Client: Which surface of the target, phosphopantetheine adenylyltransferase from Acidimicrobiia, does my nanobody cover?

Target: MAVAFYPGSFDPFHLGHLDVVEQAVALFGDLVIGVMHNPDKPSGMFSPAERTDLVRQSVAHLGKQVCVEMYGGLTVAAASKIAASFIIKSARTGGDFEVEQQMAQTNHGATGIETVLLFSRPQHSFISSRYIRQFVDYTGEIVTPMVSSPVLKALIAKQDIAKQKLGAK

Starting nanobody: EVQLVESGGGQVETGGSLRLSCQASGSGLEIRFVAWFRQRPGKEREFVATIILVDDRTTYGSSVKGRFTISRDNAKSTVYLQMNSLKPEDTAVYYCYAIFDGGDSWGQGTQVTVSS

A model of the two together, with the target as the first chain:
């Protein structure tokens, strides 16, 4: 039985990521999603624990086929720990492809673990976590079509907390 | 790299209409998402409207909803902002912003001035 591994920072998880997850489950059956973080660096918009929970909520409809785990450190170390058969990554552009090709060749040379690239569908290909973070102040206007309902709710809650702190001063 | 050029700005009286155009040029012309923003005098840049090009889904800022319409030309790679029932409060520099393969880009802006 092959173990597919989908690593990412997911800060936040978005519909482009979910698209890849659903493709991977349809193609390979079971999937481990790895929420990757660097414990030596400041947290992003969401803590690693928050990101893991939001991913679990976003993929809940896939039931037992999807397992979501948090890992600190290198992707290849996490993949080796779970005895992954291959790593799933995505690419949206030719430049993304070149970066992922170089990483896949390095990872294979180091561990023997293969990489499979999946492409998000056109309606999700414009989405990135960077754009979501850039437009967080416009969550209801711009970000709504980019994320799942759990992630949307979490983004709105972050805005409300920041506003309350400013208003209390 | 995609370069964005806004046009159609100018001076118009209260109650008038203008149509802004955002035209993309350069290699890598597959535009996925377009938004219009504006910056009113002394204010921060604010959201106006969006369109997702694959299926033409649109959203609007509350201050322009019902008066402004974002659209695209099926025969041209151009996105429009039709601005009707203009008010002095709509006076601003209007910017288009696009997400495309490999990145994002801002236009240089076009001035809209609404007089009494």
């Amino acid at each position: 039985m092959a173990v597919a591994f989908y690593p990412g920072s997911f800060d936040p998880f978005h519909l482009g990521h979910l698209d890849v997850v659903e493709q991977a489950v349809a193609l390979f059956g079971d999937l481990v999603i790895g929420v990757m973080h660097n414990p030596d660096k400041p947290s992003g918009m969401f803590s690693p624990a928050e990101r893991t929970d939001l991913v679990r909520q976003s993929v809940a409809h896939l039931g037992k086929q999807v397992c979501v785990e948090m890992y600190g450190g290198l992707t290849v170390a996490a993949a080796s720990k779970i005895a992954a058969s291959f790593i799933i990554k995505s690419a949206r552009t030719g430049g993304d492809f070149e970066v992922e090709q170089q990483m896949a060749q390095t990872n294979h040379g180091a561990t023997g673990i293969e990489t499979v690239l999946l492409f998000s569908r056109p309606q999700h290909s414009f989405i990135s976590s960077r754009y979501i973070r850039q437009f967080v102040d416009y969550t209801g206007e711009i970000v709504t079509p980019m994320v799942s309902s759990p992630v949307l709710k979490a983004l709105i809650a972050k805005q409300d907390i920041a506003k309350q702190k400013l208003g209390a001063k | 790299e995609v370069q964005l050029v806004e046009s159609g700005g100018g001076q118009v009286e209260t109650g008038g209409s203008l149509r802004l155009s955002c035209q993309a040029s350069g290699s890598g012309l597959e535009i996925r998402f377009v938004a219009w923003f504006r910056q009113r005098p002394g204010k921060e840049r604010e959201f106006v409207a969006t369109i997702i090009l694959v299926d033409d889904r649109t959203t609007y800022g509350s201050s322009v909803k019902g008066r402004f319409t974002i659209s695209r030309d099926n025969a041209k790679s151009t996105v429009y902002l039709q601005m009707n029932s203009l008010k002095p409060e709509d006076t601003a520099v209007y910017y288009c912003y696009a997400i495309f393969d490999g990145g994002d880009s801002w236009g240089q802006g076009t001035q809209v001035t609404v007089s009494s």

Consultant: A largely helical patch toward the C-terminal end, including the target's Phe126, Tyr131, Phe135 and Ile142. Numbering is sequential along each chain, without an antibody scheme. All structures and binding effects here are computed, not measured.

Client: So if I introduce p.Thr59Lys and p.Gly103Trp, does binding go down?

Consultant: Yes, predicted binding drops sharply. Binder Thr59 and Gly103 only graze the target's Glu141 and Tyr131, respectively, and the mutant has no reliable pose. Either larger side chain might crowd the interface.

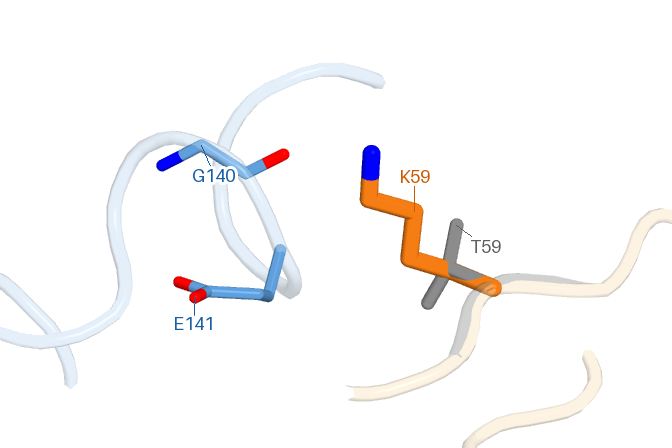
The p.Thr59Lys edit overlaid on the earlier pose near Gly140 and Glu141, with the old side chain gray, the new orange and target residues blue. Dashes in these pictures mark polar contacts in a single prediction; the text goes by what most predictions agree on, which may be fewer bonds.

Client: I'd welcome your opinion on whether p.Tyr97Gly pushes affinity up or down.

Consultant: Far down, in the prediction. Tyr97 in CDR3 rests against the target's Phe135. Glycine removes that ring and loosens the backbone, which may explain why no convincing complex forms.

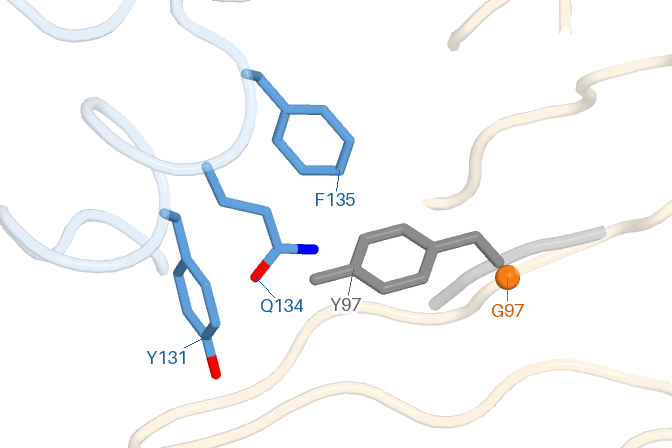
The p.Tyr97Gly edit overlaid on the earlier pose near Tyr131, Gln134 and Phe135.

Client: Rate p.Arg57Gln as positive, negative or null for affinity.

Consultant: Strongly positive, as modelled, making this mutant the incumbent. Arg57 in CDR2 skims the target's Gln123 and Pro145; glutamine skims only Pro145, while binder Ile52 gains contact with Gln123. A shorter, neutral residue may let the loop settle, though these small shifts hardly explain so large a gain.

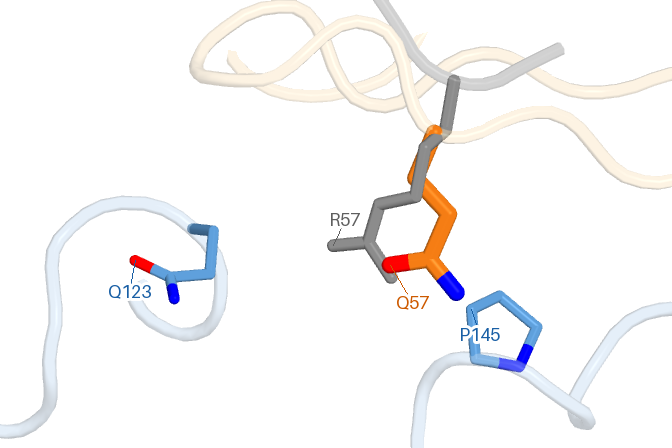
The p.Arg57Gln edit beside Gln123 and Pro145.

Client: Is p.Ile52Phe expected to be affinity-enhancing or affinity-reducing?

Consultant: Expected to be strongly reducing. Ile52 in CDR2 nestles against the target's Gln123, Phe126 and Pro145. Phenylalanine yields no dependable pose, perhaps because its rigid ring cannot fit that space.

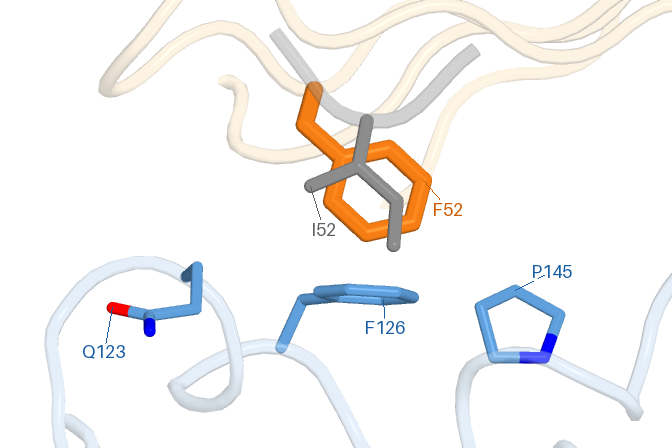
The p.Ile52Phe edit with Gln123, Phe126 and Pro145.

Client: If I introduce p.Tyr97Ser, does binding go down?

Consultant: Yes, computed binding falls steeply. Serine trades contact with the target's Phe135 for a hydrogen bond to Tyr131, and binder Asp104 gains a salt bridge to Arg130. However, binder Phe33 loses Phe135 and Thr50 loses Ile142. The polar gains apparently cannot replace the hydrophobic packing.

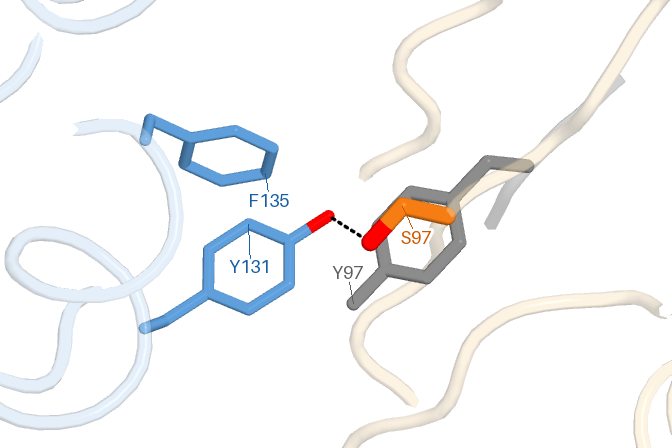
The p.Tyr97Ser edit beside Tyr131 and Phe135.

Client: Would p.Phe33Tyr push affinity up or down?

Consultant: Down a long way, by prediction, with no trustworthy pose. Phe33 in CDR1 sits against the target's Phe126, Phe135 and Met146. Burying a hydroxyl among these nonpolar side chains is probably costly.

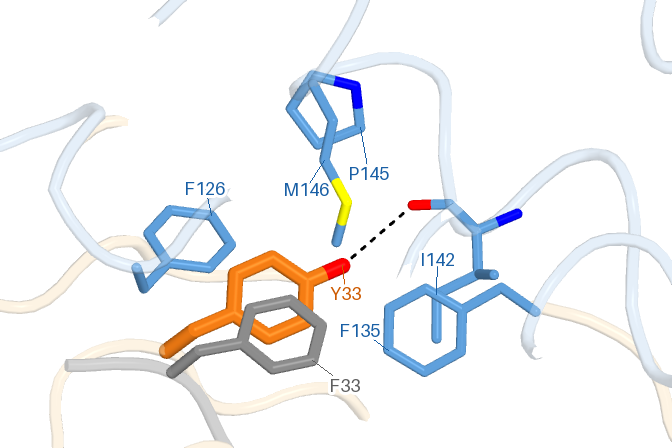
The p.Phe33Tyr edit among Phe126, Phe135, Ile142, Pro145 and Met146.

Client: Rate p.Ile52Ser for affinity.

Consultant: Very negative, most likely: the modelled complex becomes uncertain. Small, polar serine presumably cannot cover the target's Gln123, Phe126 and Pro145 as isoleucine does. Together with the phenylalanine result, this suggests a preference for medium-sized hydrophobic bulk.

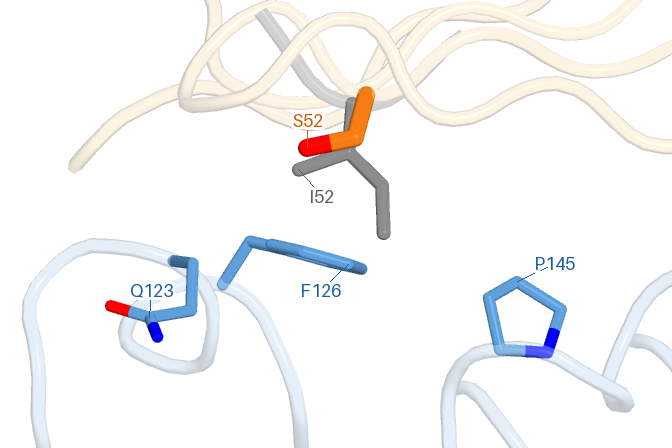
The p.Ile52Ser edit with Gln123, Phe126 and Pro145.

Client: Is p.Phe33Met expected to enhance or reduce affinity?

Consultant: Expected to reduce it greatly. Methionine keeps the target's Phe126 but loses Phe135 and Met146, while binder Thr50 and Trp106 lose Ile142 and Tyr138, respectively. Hydrophobicity alone seems insufficient without a broad, flat ring.

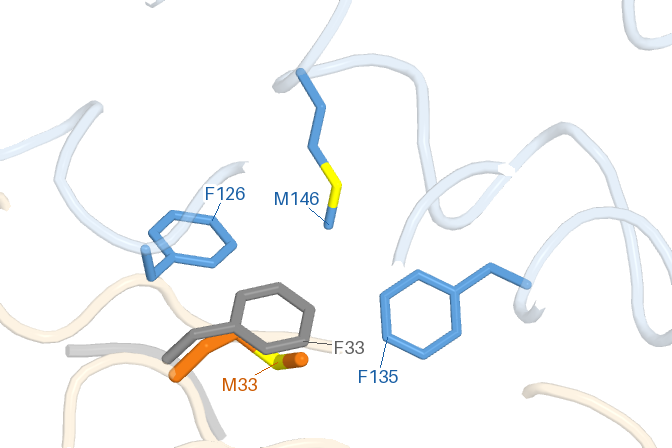
The p.Phe33Met edit beside Phe126, Phe135 and Met146.

Client: So if I introduce p.Phe33Trp and p.Asp55Asn, does binding go down?

Consultant: No, predicted binding goes up, and this becomes the incumbent. Trp33 keeps the target's Phe126, Phe135 and Met146 and also reaches Ile142. Binder residue 55 only brushes Gln123 before and after. The wider ring plausibly fills the hydrophobic patch better, but this mutant cannot separate the two edits.

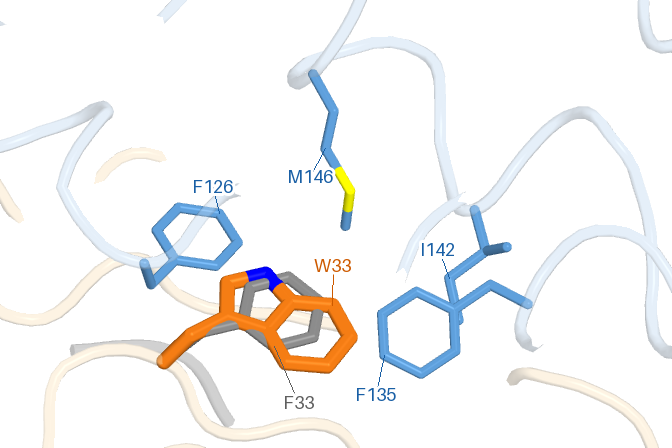
The p.Phe33Trp edit among Phe126, Phe135, Ile142 and Met146.

Client: What is your opinion of p.Val54Ile with p.Ile99Arg: affinity up or down?

Consultant: Sharply down, as computed, with no credible pose. Val54 in CDR2 lies against the target's Pro122 and Gln123, and Ile99 in CDR3 against Phe126, Tyr131 and Phe135. A charge among those rings looks unfavorable, though extra bulk at 54 could also contribute.

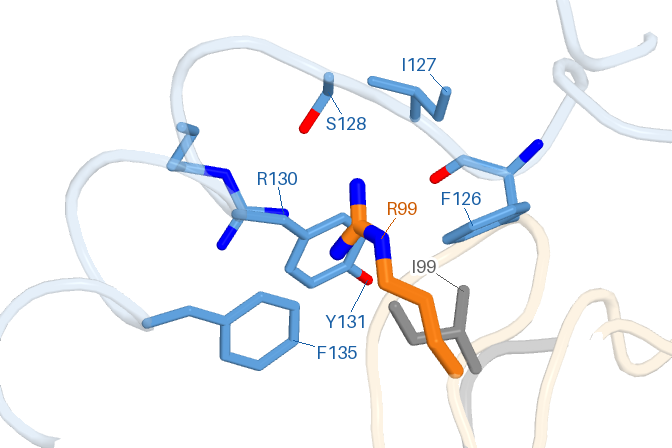
The p.Ile99Arg edit overlaid on the earlier pose near Phe126, Arg130, Tyr131 and Phe135.

Client: Rate p.Trp33Ser with p.Ile99Arg as positive, negative or null.

Consultant: Negative, most likely, and the modelled binder docks differently. Both positions leave the aromatic patch. Ser33 just grazes the target's His61, while Arg99 contacts Leu18, Glu22 and His61, forming a salt bridge with Glu22. Losing two hydrophobic anchors probably undermines the original site, though neither edit is isolated.

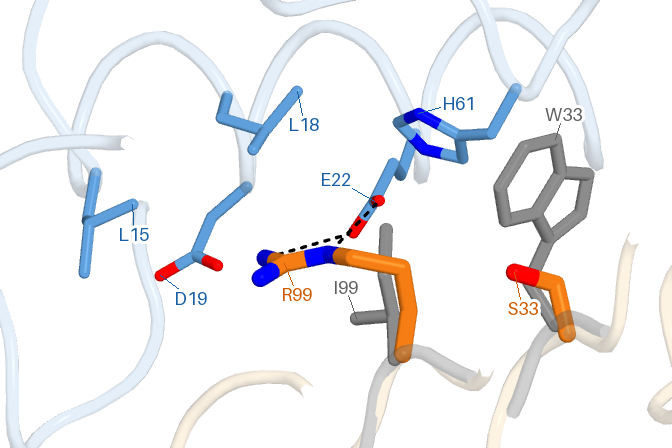
The p.Ile99Arg and p.Trp33Ser edits, with the old binder overlaid on the new pose near Leu18, Glu22 and His61.

Client: Is p.Arg32Glu with p.Asn55Asp expected to be enhancing or reducing?

Consultant: Expected to be reducing. Glu32 in CDR1 keeps arginine's contact with the target's Phe126 and adds hydrogen bonds to Ser125 and the Phe126 backbone. Binder residue 55 still skims Gln123. These contacts do not explain the decline; added negative charge from either edit might.

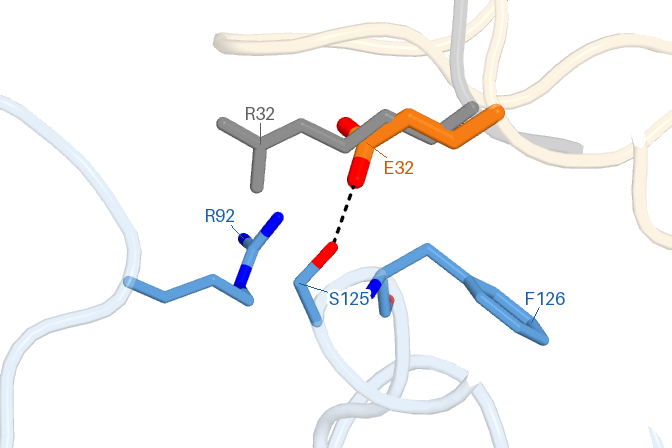
The p.Arg32Glu edit near Arg92, Ser125 and Phe126.

Client: If I introduce p.Tyr97Gly into the present incumbent, does binding go down?

Consultant: Yes, predicted binding again drops heavily, leaving no reliable pose. Binder Trp33 also touches the target's Phe135, but apparently cannot compensate for the missing ring at 97.

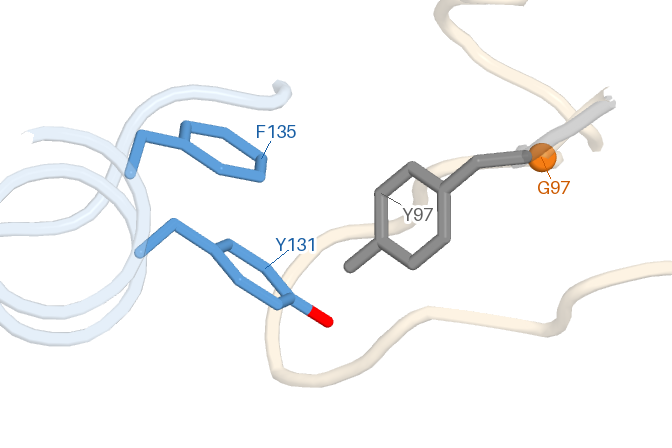
The p.Tyr97Gly edit overlaid on the earlier pose near Tyr131 and Phe135.

Client: I'd welcome your view on whether p.Tyr97Phe moves affinity up or down.

Consultant: Up, in the prediction, so it becomes the incumbent. The ring stays against the target's Phe135, which gains contact with the binder's framework Phe37 and loses it with Ile99. Shedding the hydroxyl may suit these nonpolar surroundings while preserving the packing that glycine and serine cannot supply.

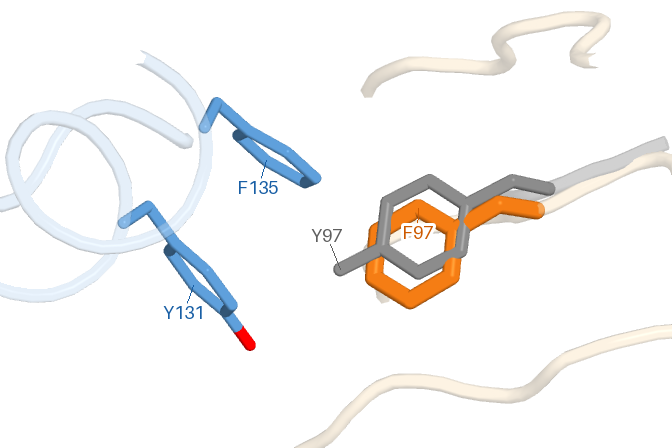
The p.Tyr97Phe edit beside Tyr131 and Phe135.

Client: Rate p.Asp104Pro for affinity.

Consultant: Strongly negative, as modelled. Proline still touches the target's Tyr131 but lacks aspartate's hydrogen bond to it. Binder Trp33 and Phe37 also lose Phe135, and Phe47 loses Thr139. The missing bond or a constrained CDR3 backbone could be shifting the wider interface.

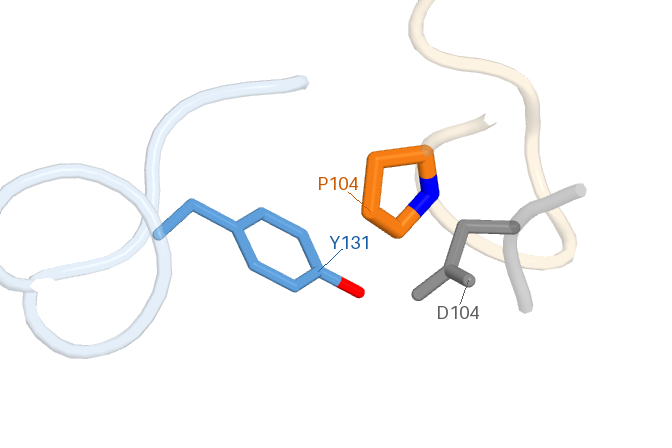
The p.Asp104Pro edit beside Tyr131.

Client: Is p.Asp101Gly expected to be affinity-enhancing or affinity-reducing?

Consultant: Expected to be neither, so the incumbent stays. Asp101 in CDR3 leans on Thr93 in a target loop, which glycine scarcely reaches. That contact seems to contribute little.

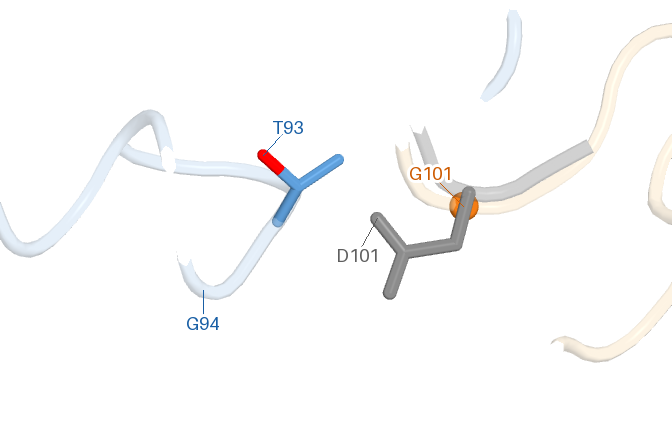
The p.Asp101Gly edit near Thr93 and Gly94.

Client: Which design comes out best overall?

Consultant: The one carrying p.Phe33Trp, p.Asp55Asn, p.Arg57Gln and p.Tyr97Phe. It is predicted to bind far better than the start, with a confidently modelled interface.

Final nanobody: EVQLVESGGGQVETGGSLRLSCQASGSGLEIRWVAWFRQRPGKEREFVATIILVNDQTTYGSSVKGRFTISRDNAKSTVYLQMNSLKPEDTAVYYCFAIFDGGDSWGQGTQVTVSS

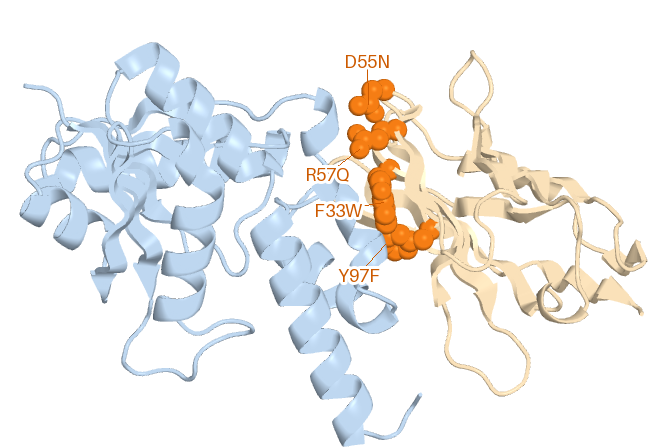
The whole final complex, with the target pale blue, the binder pale orange and side chains that differ from the start as orange spheres.

Client: What does this target want from a binder?

Consultant: The predictions favor hydrophobic coverage of the target's Phe126, Tyr131, Phe135, Ile142 and Met146. On the binder, that means a large aromatic at 33, tryptophan in the best design, and phenylalanine at 97 against Phe135. Isoleucine suits 52 and probably 99. Framework Phe37 and Phe47 extend the coverage, though neither is varied here.

Around that core, they favor Asp104 hydrogen bonding to Tyr131 and glutamine over arginine at 57, while 101 tolerates glycine. They disfavor small residues at 97, tyrosine or methionine at 33, phenylalanine or serine at 52, and proline at 104. Arginine at 99, acids at 32 and 55, and added bulk at 59 and 103 are suspect, but only from paired edits. Extra hydrogen bonds or salt bridges are not predicted to make up for lost hydrophobic packing.